The binder covers a patch of target strands and loops, flanked by arginines and bordered by a glycine-rich tail. The target is the molybdopterin synthase sulfur carrier subunit from unclassified Candidatus Rokubacteria, and the design is a 63-residue minibinder that meets it with two helices.

Target sequence: MEIGLHATLRRAAGRPAVTVDTPPGSTVGDALRALVAKHPALGPAVFDPAGALVGHVAVVLDGRDIRHGDGLDTPITDAQHLDVFPPVGGGSGG

Starting binder: MSRKERIRKKLMRDFKKTFNFLADVHDEAEEAGFTKLAEKVKKAVNQLMKNFDKAMKALDEEP

Here is the predicted structure of the unmutated complex.
């Protein structure tokens, strides 16, 4: 699965997109955890200490924000595309 | 590919470009010390995200 990185996340990963392995039965949460495992600098930008999404980060699966569905538990396939949009001005609170 | 899927992909592509363009403008304004400009651009990006989410939901509801 390809994960598009936007704004400051492009620089944190050193690239505009990252491909992660998503075996059958994977969720959005699994894909994002795999992303952070490849690029640990992304961890604080994506997950809070409890393992939930940080406030104001938007995670969009094929154009649909996952918060309108099952959030991190949303099932995925390799054919889908995930995009992560951080808050702009990320130094102004978490 | 259906007409809806084609339009969704185009909207997503154009949104990504617009989001990153404004994010870059925001970062440049902050680096220059233009705090009022940076605040205005940040608000514009937040509004863009809200409007895009609404637009994509509206597209899903089309026949």
């Amino acid at each position: 699965m390809e994960i598009g990185l936007h704004a400051t996340l492009r620089r944190a990963a050193g690239r505009p997109a990252v491909t992660v392995d998503t075996p059958p039965g994977s969720t959005v949460g699994d894909a994002l955890r795999a992303l952070v495992a490849k690029h640990p600098a992304l961890g604080p930008a994506v997950f809070d200490p409890a393992g939930a999404l940080v406030g104001h980060v938007a995670v969009v699966l094929d154009g649909r924000d996952i918060r309108h569905g099952d959030g991190l538990d949303t099932p995925i396939t390799d054919a889908q595309h995930l995009d992560v949009f951080p808050p702009v001005g990320g130094g102004s609170g978490g | 590919m259906s007409r809806k899927e084609r339009i969704r992909k185009k909207l997503m592509r154009d949104f990504k470009k617009t989001f990153n363009f404004l994010a870059d403008v925001h970062d440049e304004a902050e680096e220059a010390g233009f705090t009022k400009l940076a605040e205005k651009v940040k608000k514009a990006v937040n509004q863009l995200m809200k409007n895009f989410d609404k637009a994509m939901k509206a597209l899903d509801e089309e026949p």

All structures and outcomes here are computed, not measured. Each variant is made from the incumbent, the best design so far, and compared with it. Residues belong to the binder unless marked as the target's.

## Variant 1: K16E

K16, on helix 1, lies against target H6, D83 and F85 and forms a salt bridge with that aspartate. For K16E, predicted binding is lower. E16 keeps both ring contacts but puts a negative charge beside target D83, so repulsion is the likely cause. The starting design stays.

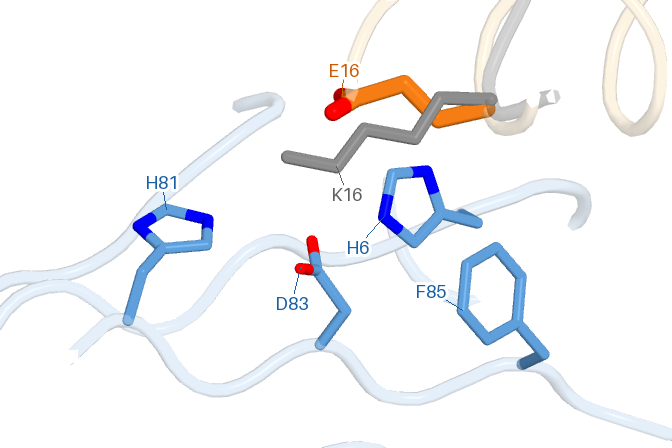
K16E near target H6, D83 and F85, with the old side chain gray, the new one orange and target residues blue. Only one of the repeated predictions is pictured each time, with dashes for its possible hydrogen bonds; the text counts only contacts that most of the models share.

## Variant 2: V45G

V45, on helix 2, rests on target V88. Modelled affinity after V45G stands above the incumbent's, and the swap is kept. Glycine hardly reaches target V88, but K42 now packs there, while N46 hydrogen-bonds to its backbone and contacts target P87. Removing bulk may let the tail settle closer.

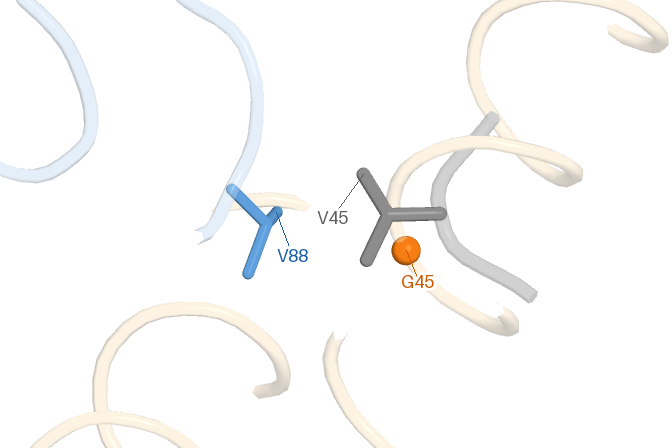
V45G beside target V88.

## Variant 3: K42L, M56F, D60N

Along helix 2, K42 touches target V88, M56 touches target G63, and D60 pairs with target R64. Given these swaps, the variant is expected to fall far short of the incumbent. All three new residues only graze the target, and M12 loses target V60 and D83. The missing salt bridge may contribute, but no swap is isolated.

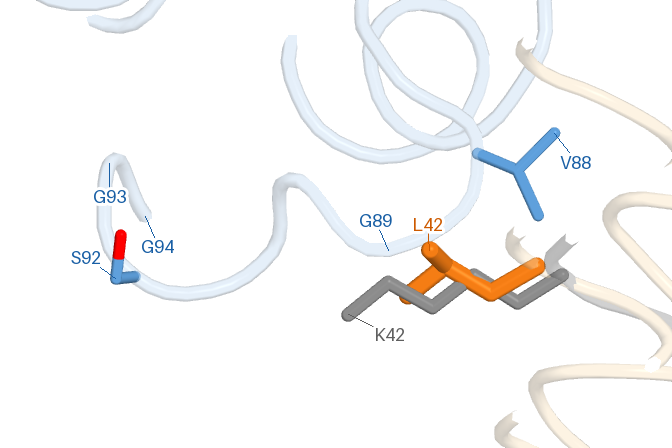
K42L near target V88, G89 and S92.

## Variant 4: A23D

A23, on helix 1, sits against target A7. A23D is expected to strengthen the complex and is carried forward. D23 keeps that contact, forms salt bridges with target R10 and R11, and hydrogen-bonds to the backbone of target G89. K42 shifts to the backbone of target G90. Charge pairing with both arginines probably drives the gain.

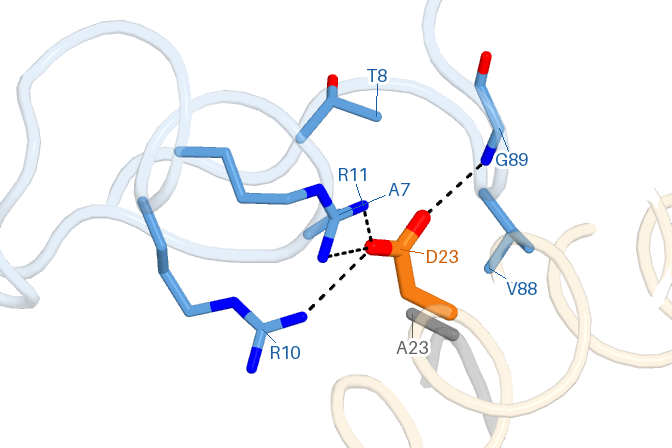
A23D among target A7, R10, R11 and G89.

## Variant 5: F15M, F19E, K42R

On helix 1, F15 and F19 both meet target F85, and F19 also touches target A7 and V88. K42 bonds to the backbone of target G90. In the model, this variant looks like a much worse binder than the incumbent. No reliable bound pose emerges, so its contacts are unknown. Forcing glutamate into a nonpolar patch is one plausible cause.

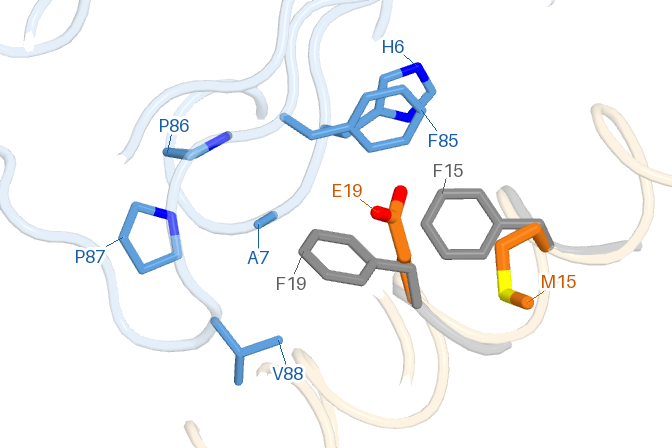
F19E and F15M laid onto the earlier design's pose, near target A7, F85 and V88.

## Variant 6: R8E, K16T, N20S

On helix 1, R8 lies against the like-charged target R64, K16 pairs with target D83, and N20 hydrogen-bonds to target H6 and the backbone of target A7. The predicted binding call is greatly weakened relative to the incumbent. E8 gains a salt bridge with target R64, but the shorter T16 and S20 scarcely reach the surface. Those losses seem to outweigh the new pair.

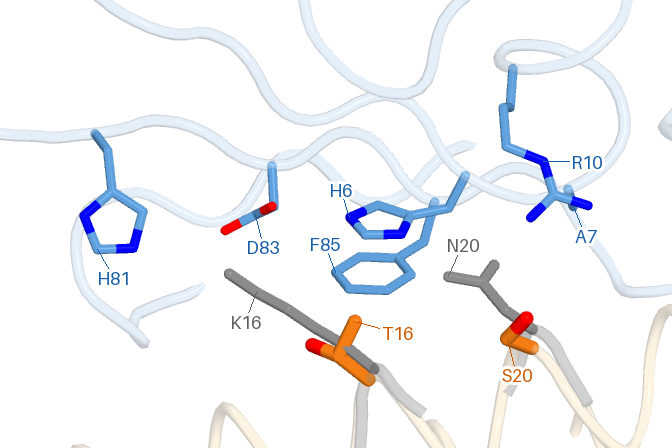
K16T and N20S near target H6, A7, R10, D83 and F85.

## Variant 7: D24Y

D24, on helix 1, forms salt bridges with target R10 and R11. For D24Y, computed binding is lower. Tyrosine finds no lasting contact, and N20 and D23 both lose their hold on target R10. The acid at 24 may help position that arginine for its neighbours.

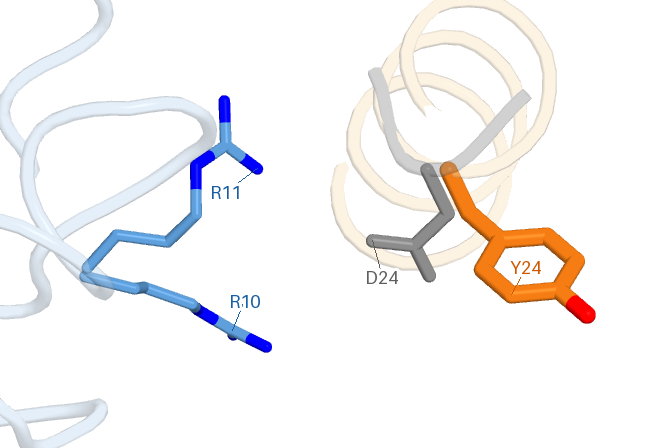
D24Y beside target R10 and R11.

## Variant 8: F19Y, D27H, M49Y

F19 contacts target A7, F85 and V88, and D27, also on helix 1, touches target R11. M49, on helix 2, lies on target A58 and F85. Predicted affinity after these swaps stands above the incumbent's, so all three are kept.

Y19 retains its packing and adds hydrogen bonds to the backbone of target P86 and V88. Y49 covers target A58 and V60 and bonds to target D65, while H27 stays on target R11. The tyrosines plausibly help by combining a ring with a hydroxyl, though the credit cannot be divided.

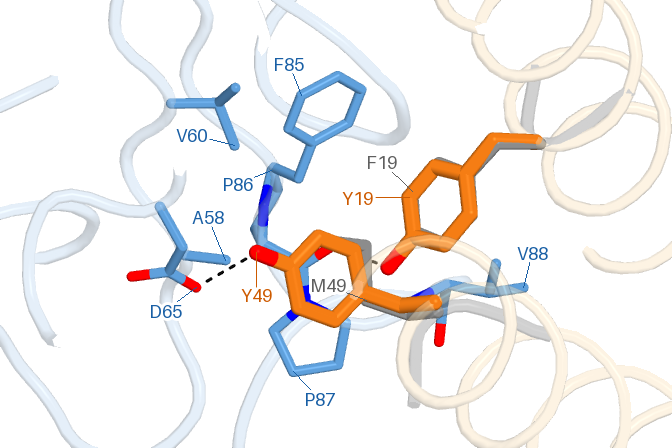
F19Y and M49Y with target A58, V60, D65, F85, P86 and V88.

## Variant 9: Q47T

Q47, on helix 2, has no stable contact with the target. Given Q47T, the variant is expected to roughly equal the incumbent. Threonine makes none either, which probably explains the indifference. Q47 stays.

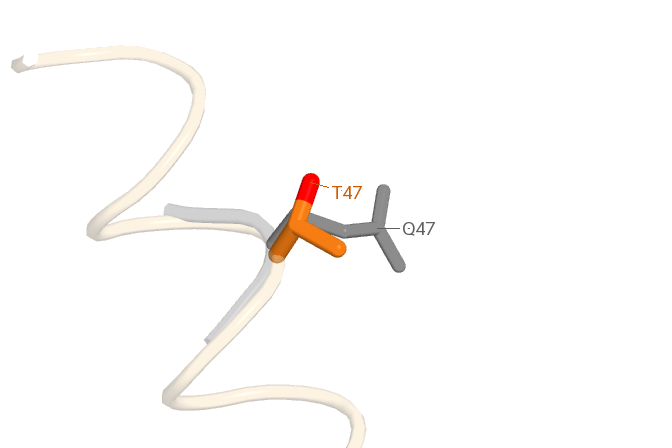
Q47T, with no target residue close enough to draw.

## Variant 10: D23G

D23 touches target A7, pairs with target R10 and R11, and bonds to the backbone of target G89. D23G is expected to weaken the complex greatly. Glycine gives up these contacts, and K42 loses its bonds to the target's tail. The aspartate appears to secure the arginines and the tail together.

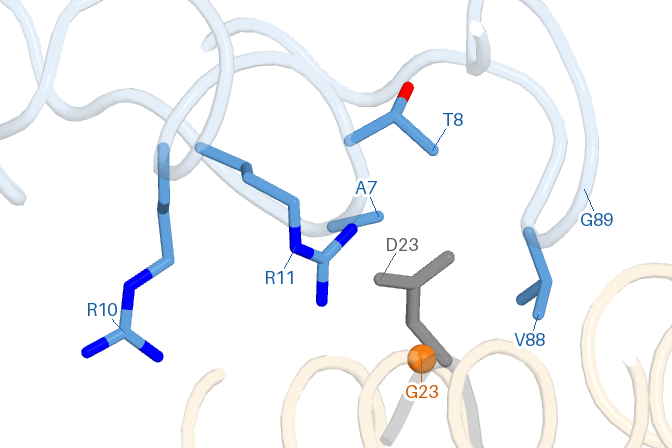
D23G among target A7, R10, R11 and G89.

## Variant 11: L22R, D24A, D53E

On helix 1, L22 brushes target V88 and D24 pairs with target R10 and R11. On helix 2, D53 bonds to target H68 near target D65. This variant looks like a far worse binder in the prediction. R22 and E53 keep the old contacts, but A24 loses both salt bridges, and D23 loses target R10. D24A is the likeliest cause, as with the earlier loss of this acid, though the other swaps may add to it.

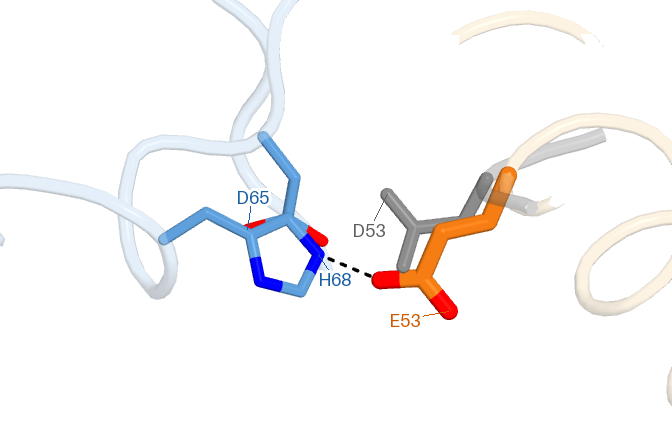
D53E beside target D65 and H68.

## Variant 12: R8D, D23V

R8 sits near target R64, while D23 engages target R10, R11 and G89. The computed binding call is sharply weakened relative to the incumbent. D8 forms a salt bridge with target R64. V23 rests on target A7 and V88 but cannot replace the aspartate's polar bonds, a loss that probably dominates, given the glycine result.

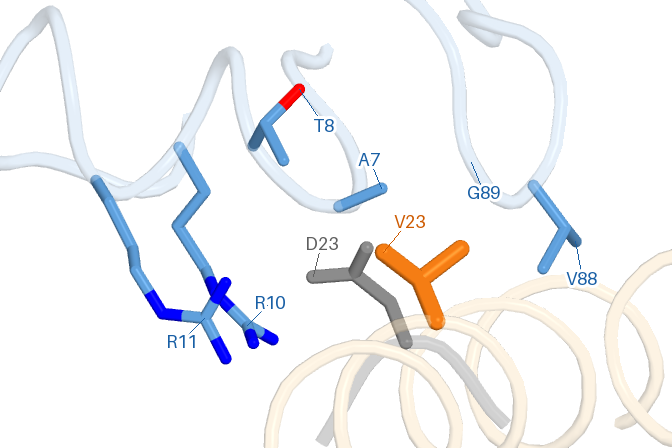
D23V among target A7, R10, R11 and V88.

## Variant 13: Y49V

Y49 lies across target A58 and V60 and hydrogen-bonds to target D65. For Y49V, predicted binding is much lower. Valine only skims target A58, and K42 loses its bonds to the tail. This position seems to need the tyrosine's reach, its hydroxyl or both.

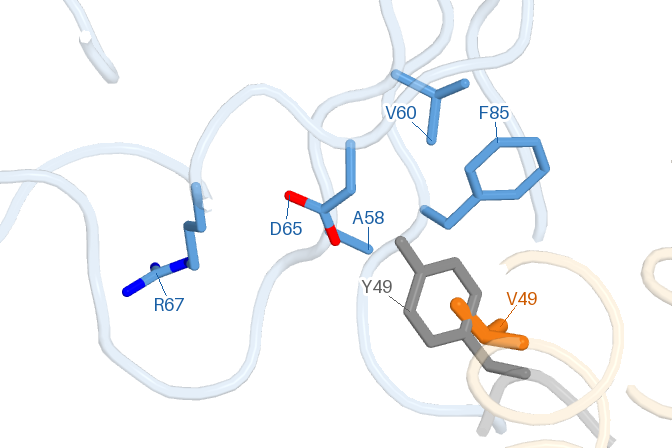
Y49V near target A58, V60 and D65.

## Variant 14: N20W

N20 bonds to target H6 and the backbone of target A7, and touches target R10. Modelled affinity after N20W stands far below the incumbent's. Tryptophan keeps only the arginine contact, while Y19 loses target A7 and D23 loses target R10 and G89. The large ring likely disrupts a snug polar site.

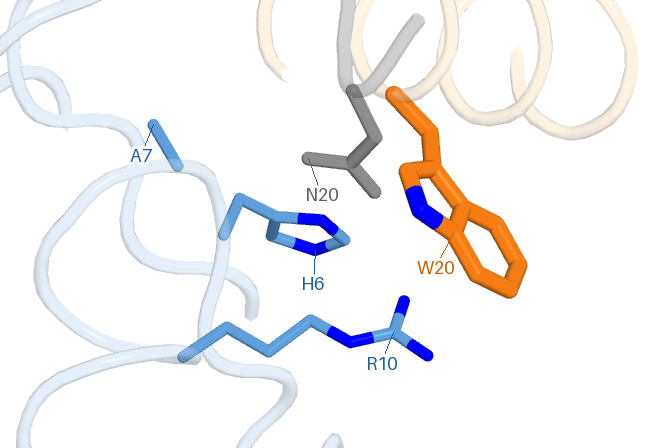
N20W beside target H6, A7 and R10.

## Variant 15: E5D

E5, early in helix 1, makes no persistent target contact. Given E5D, the variant is expected to bind about as well as the incumbent. D5 also stays off the interface, so shortening the acid presumably matters little. E5 is retained.

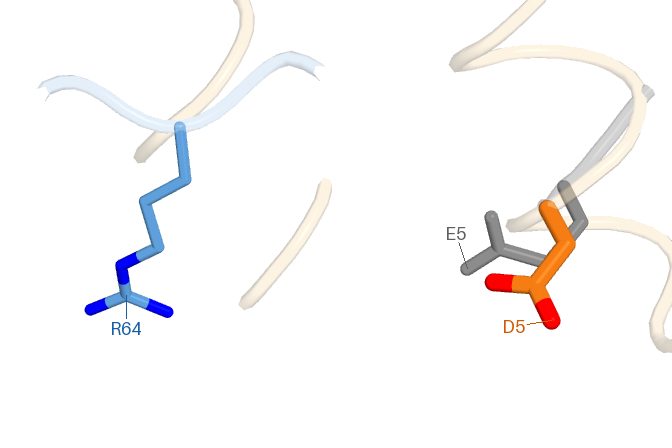
E5D with target R64.

## Variant 16: K16N

K16 rests on target H6 and F85 and pairs with target D83. K16N is expected to leave the strength of the complex essentially unchanged, and the incumbent stays. Asparagine keeps both ring contacts without the salt bridge. That bridge therefore seems dispensable, supporting repulsion as the problem with K16E.

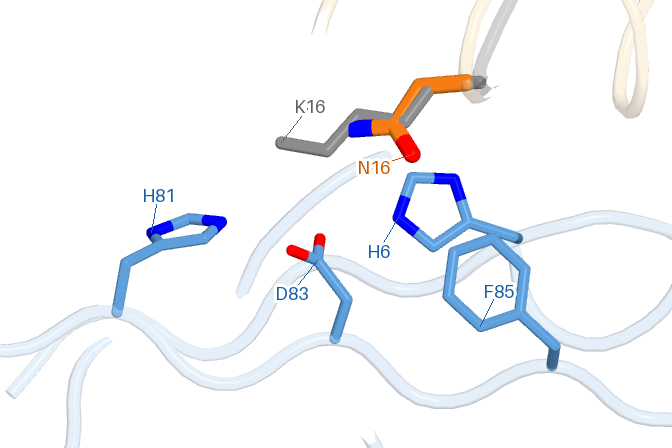
K16N near target H6, D83 and F85.

## Variant 17: R8D, T18K

R8 faces the positive charge of target R64, and T18, also on helix 1, has no regular target contact. The predicted binding call is improved, making this variant the incumbent. D8 forms a salt bridge with target R64, which M56 now touches too, while K18 stays clear. Turning repulsion into attraction is the likely benefit, although R8D is never tested alone.

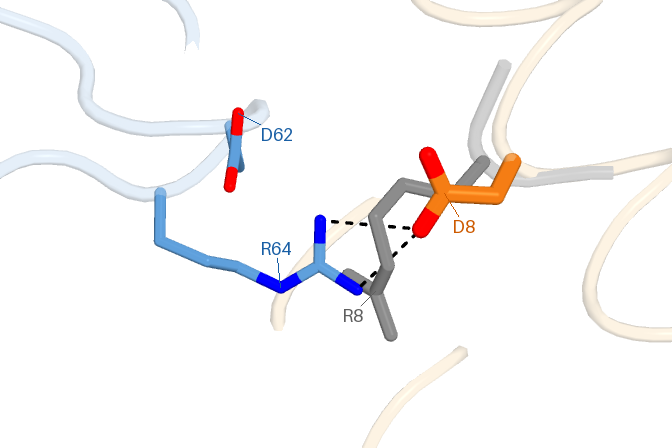
R8D near target D62 and R64.

## Variant 18: M12I, K16Y, K57Y

M12, on helix 1, contacts target G63, D83 and F85. K16 pairs with target D83, and K57, on helix 2, leans on target H68. As modelled, this variant looks like a worse binder than the incumbent. Y16 keeps its packing and hydrogen-bonds to target D83, but I12 retains only target G63 and Y57 loses contact. Reduced packing at 12 and 57 may explain the decline.

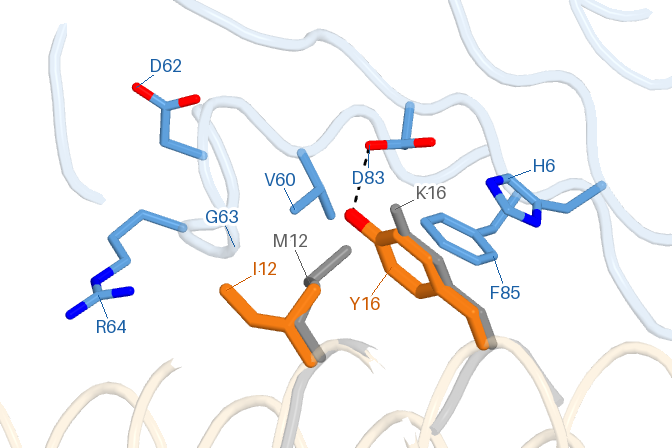
K16Y and M12I near target H6, G63, D83 and F85.

## The final design and what the target favors

Variant 17 is the overall best and is predicted to bind far better than the start. It carries R8D, T18K, F19Y, A23D, D27H, V45G and M49Y.

Final binder: MSRKERIDKKLMRDFKKKYNFLDDVHHEAEEAGFTKLAEKVKKAGNQLYKNFDKAMKALDEEP

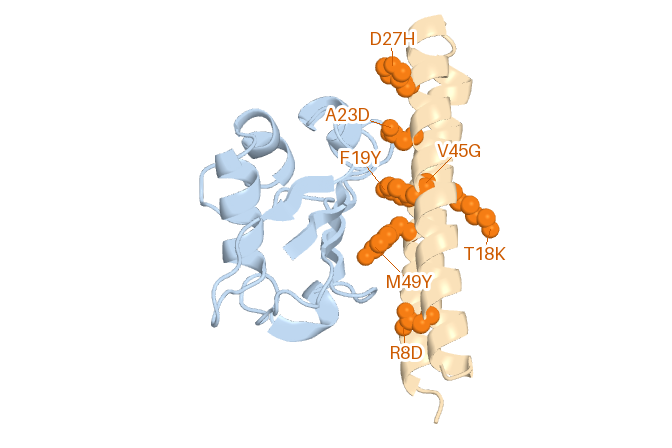
The final complex, with the target pale blue, the binder pale orange and side chains that differ from the start as orange spheres.

The predictions favor acids facing the target's arginines: aspartates at 23 and 24 for target R10 and R11 and, less certainly, at 8 and 60 for target R64. Between these sites, they favor nonpolar packing on target F85 from M12, F15 and Y19, with a compact asparagine at 20 bonding to target H6 and A7. On helix 2, tyrosine suits position 49, reaching target V60 and D65, while glycine at 45 appears to leave room for the target's tail to meet K42 and N46.

The predictions argue against removing either acid at 23 or 24, placing an acid at 16 beside target D83, crowding position 20, shortening 49 and, more tentatively, putting a charge at 19. Positions 5 and 47 lie off the interface and tolerate the mild swaps tried.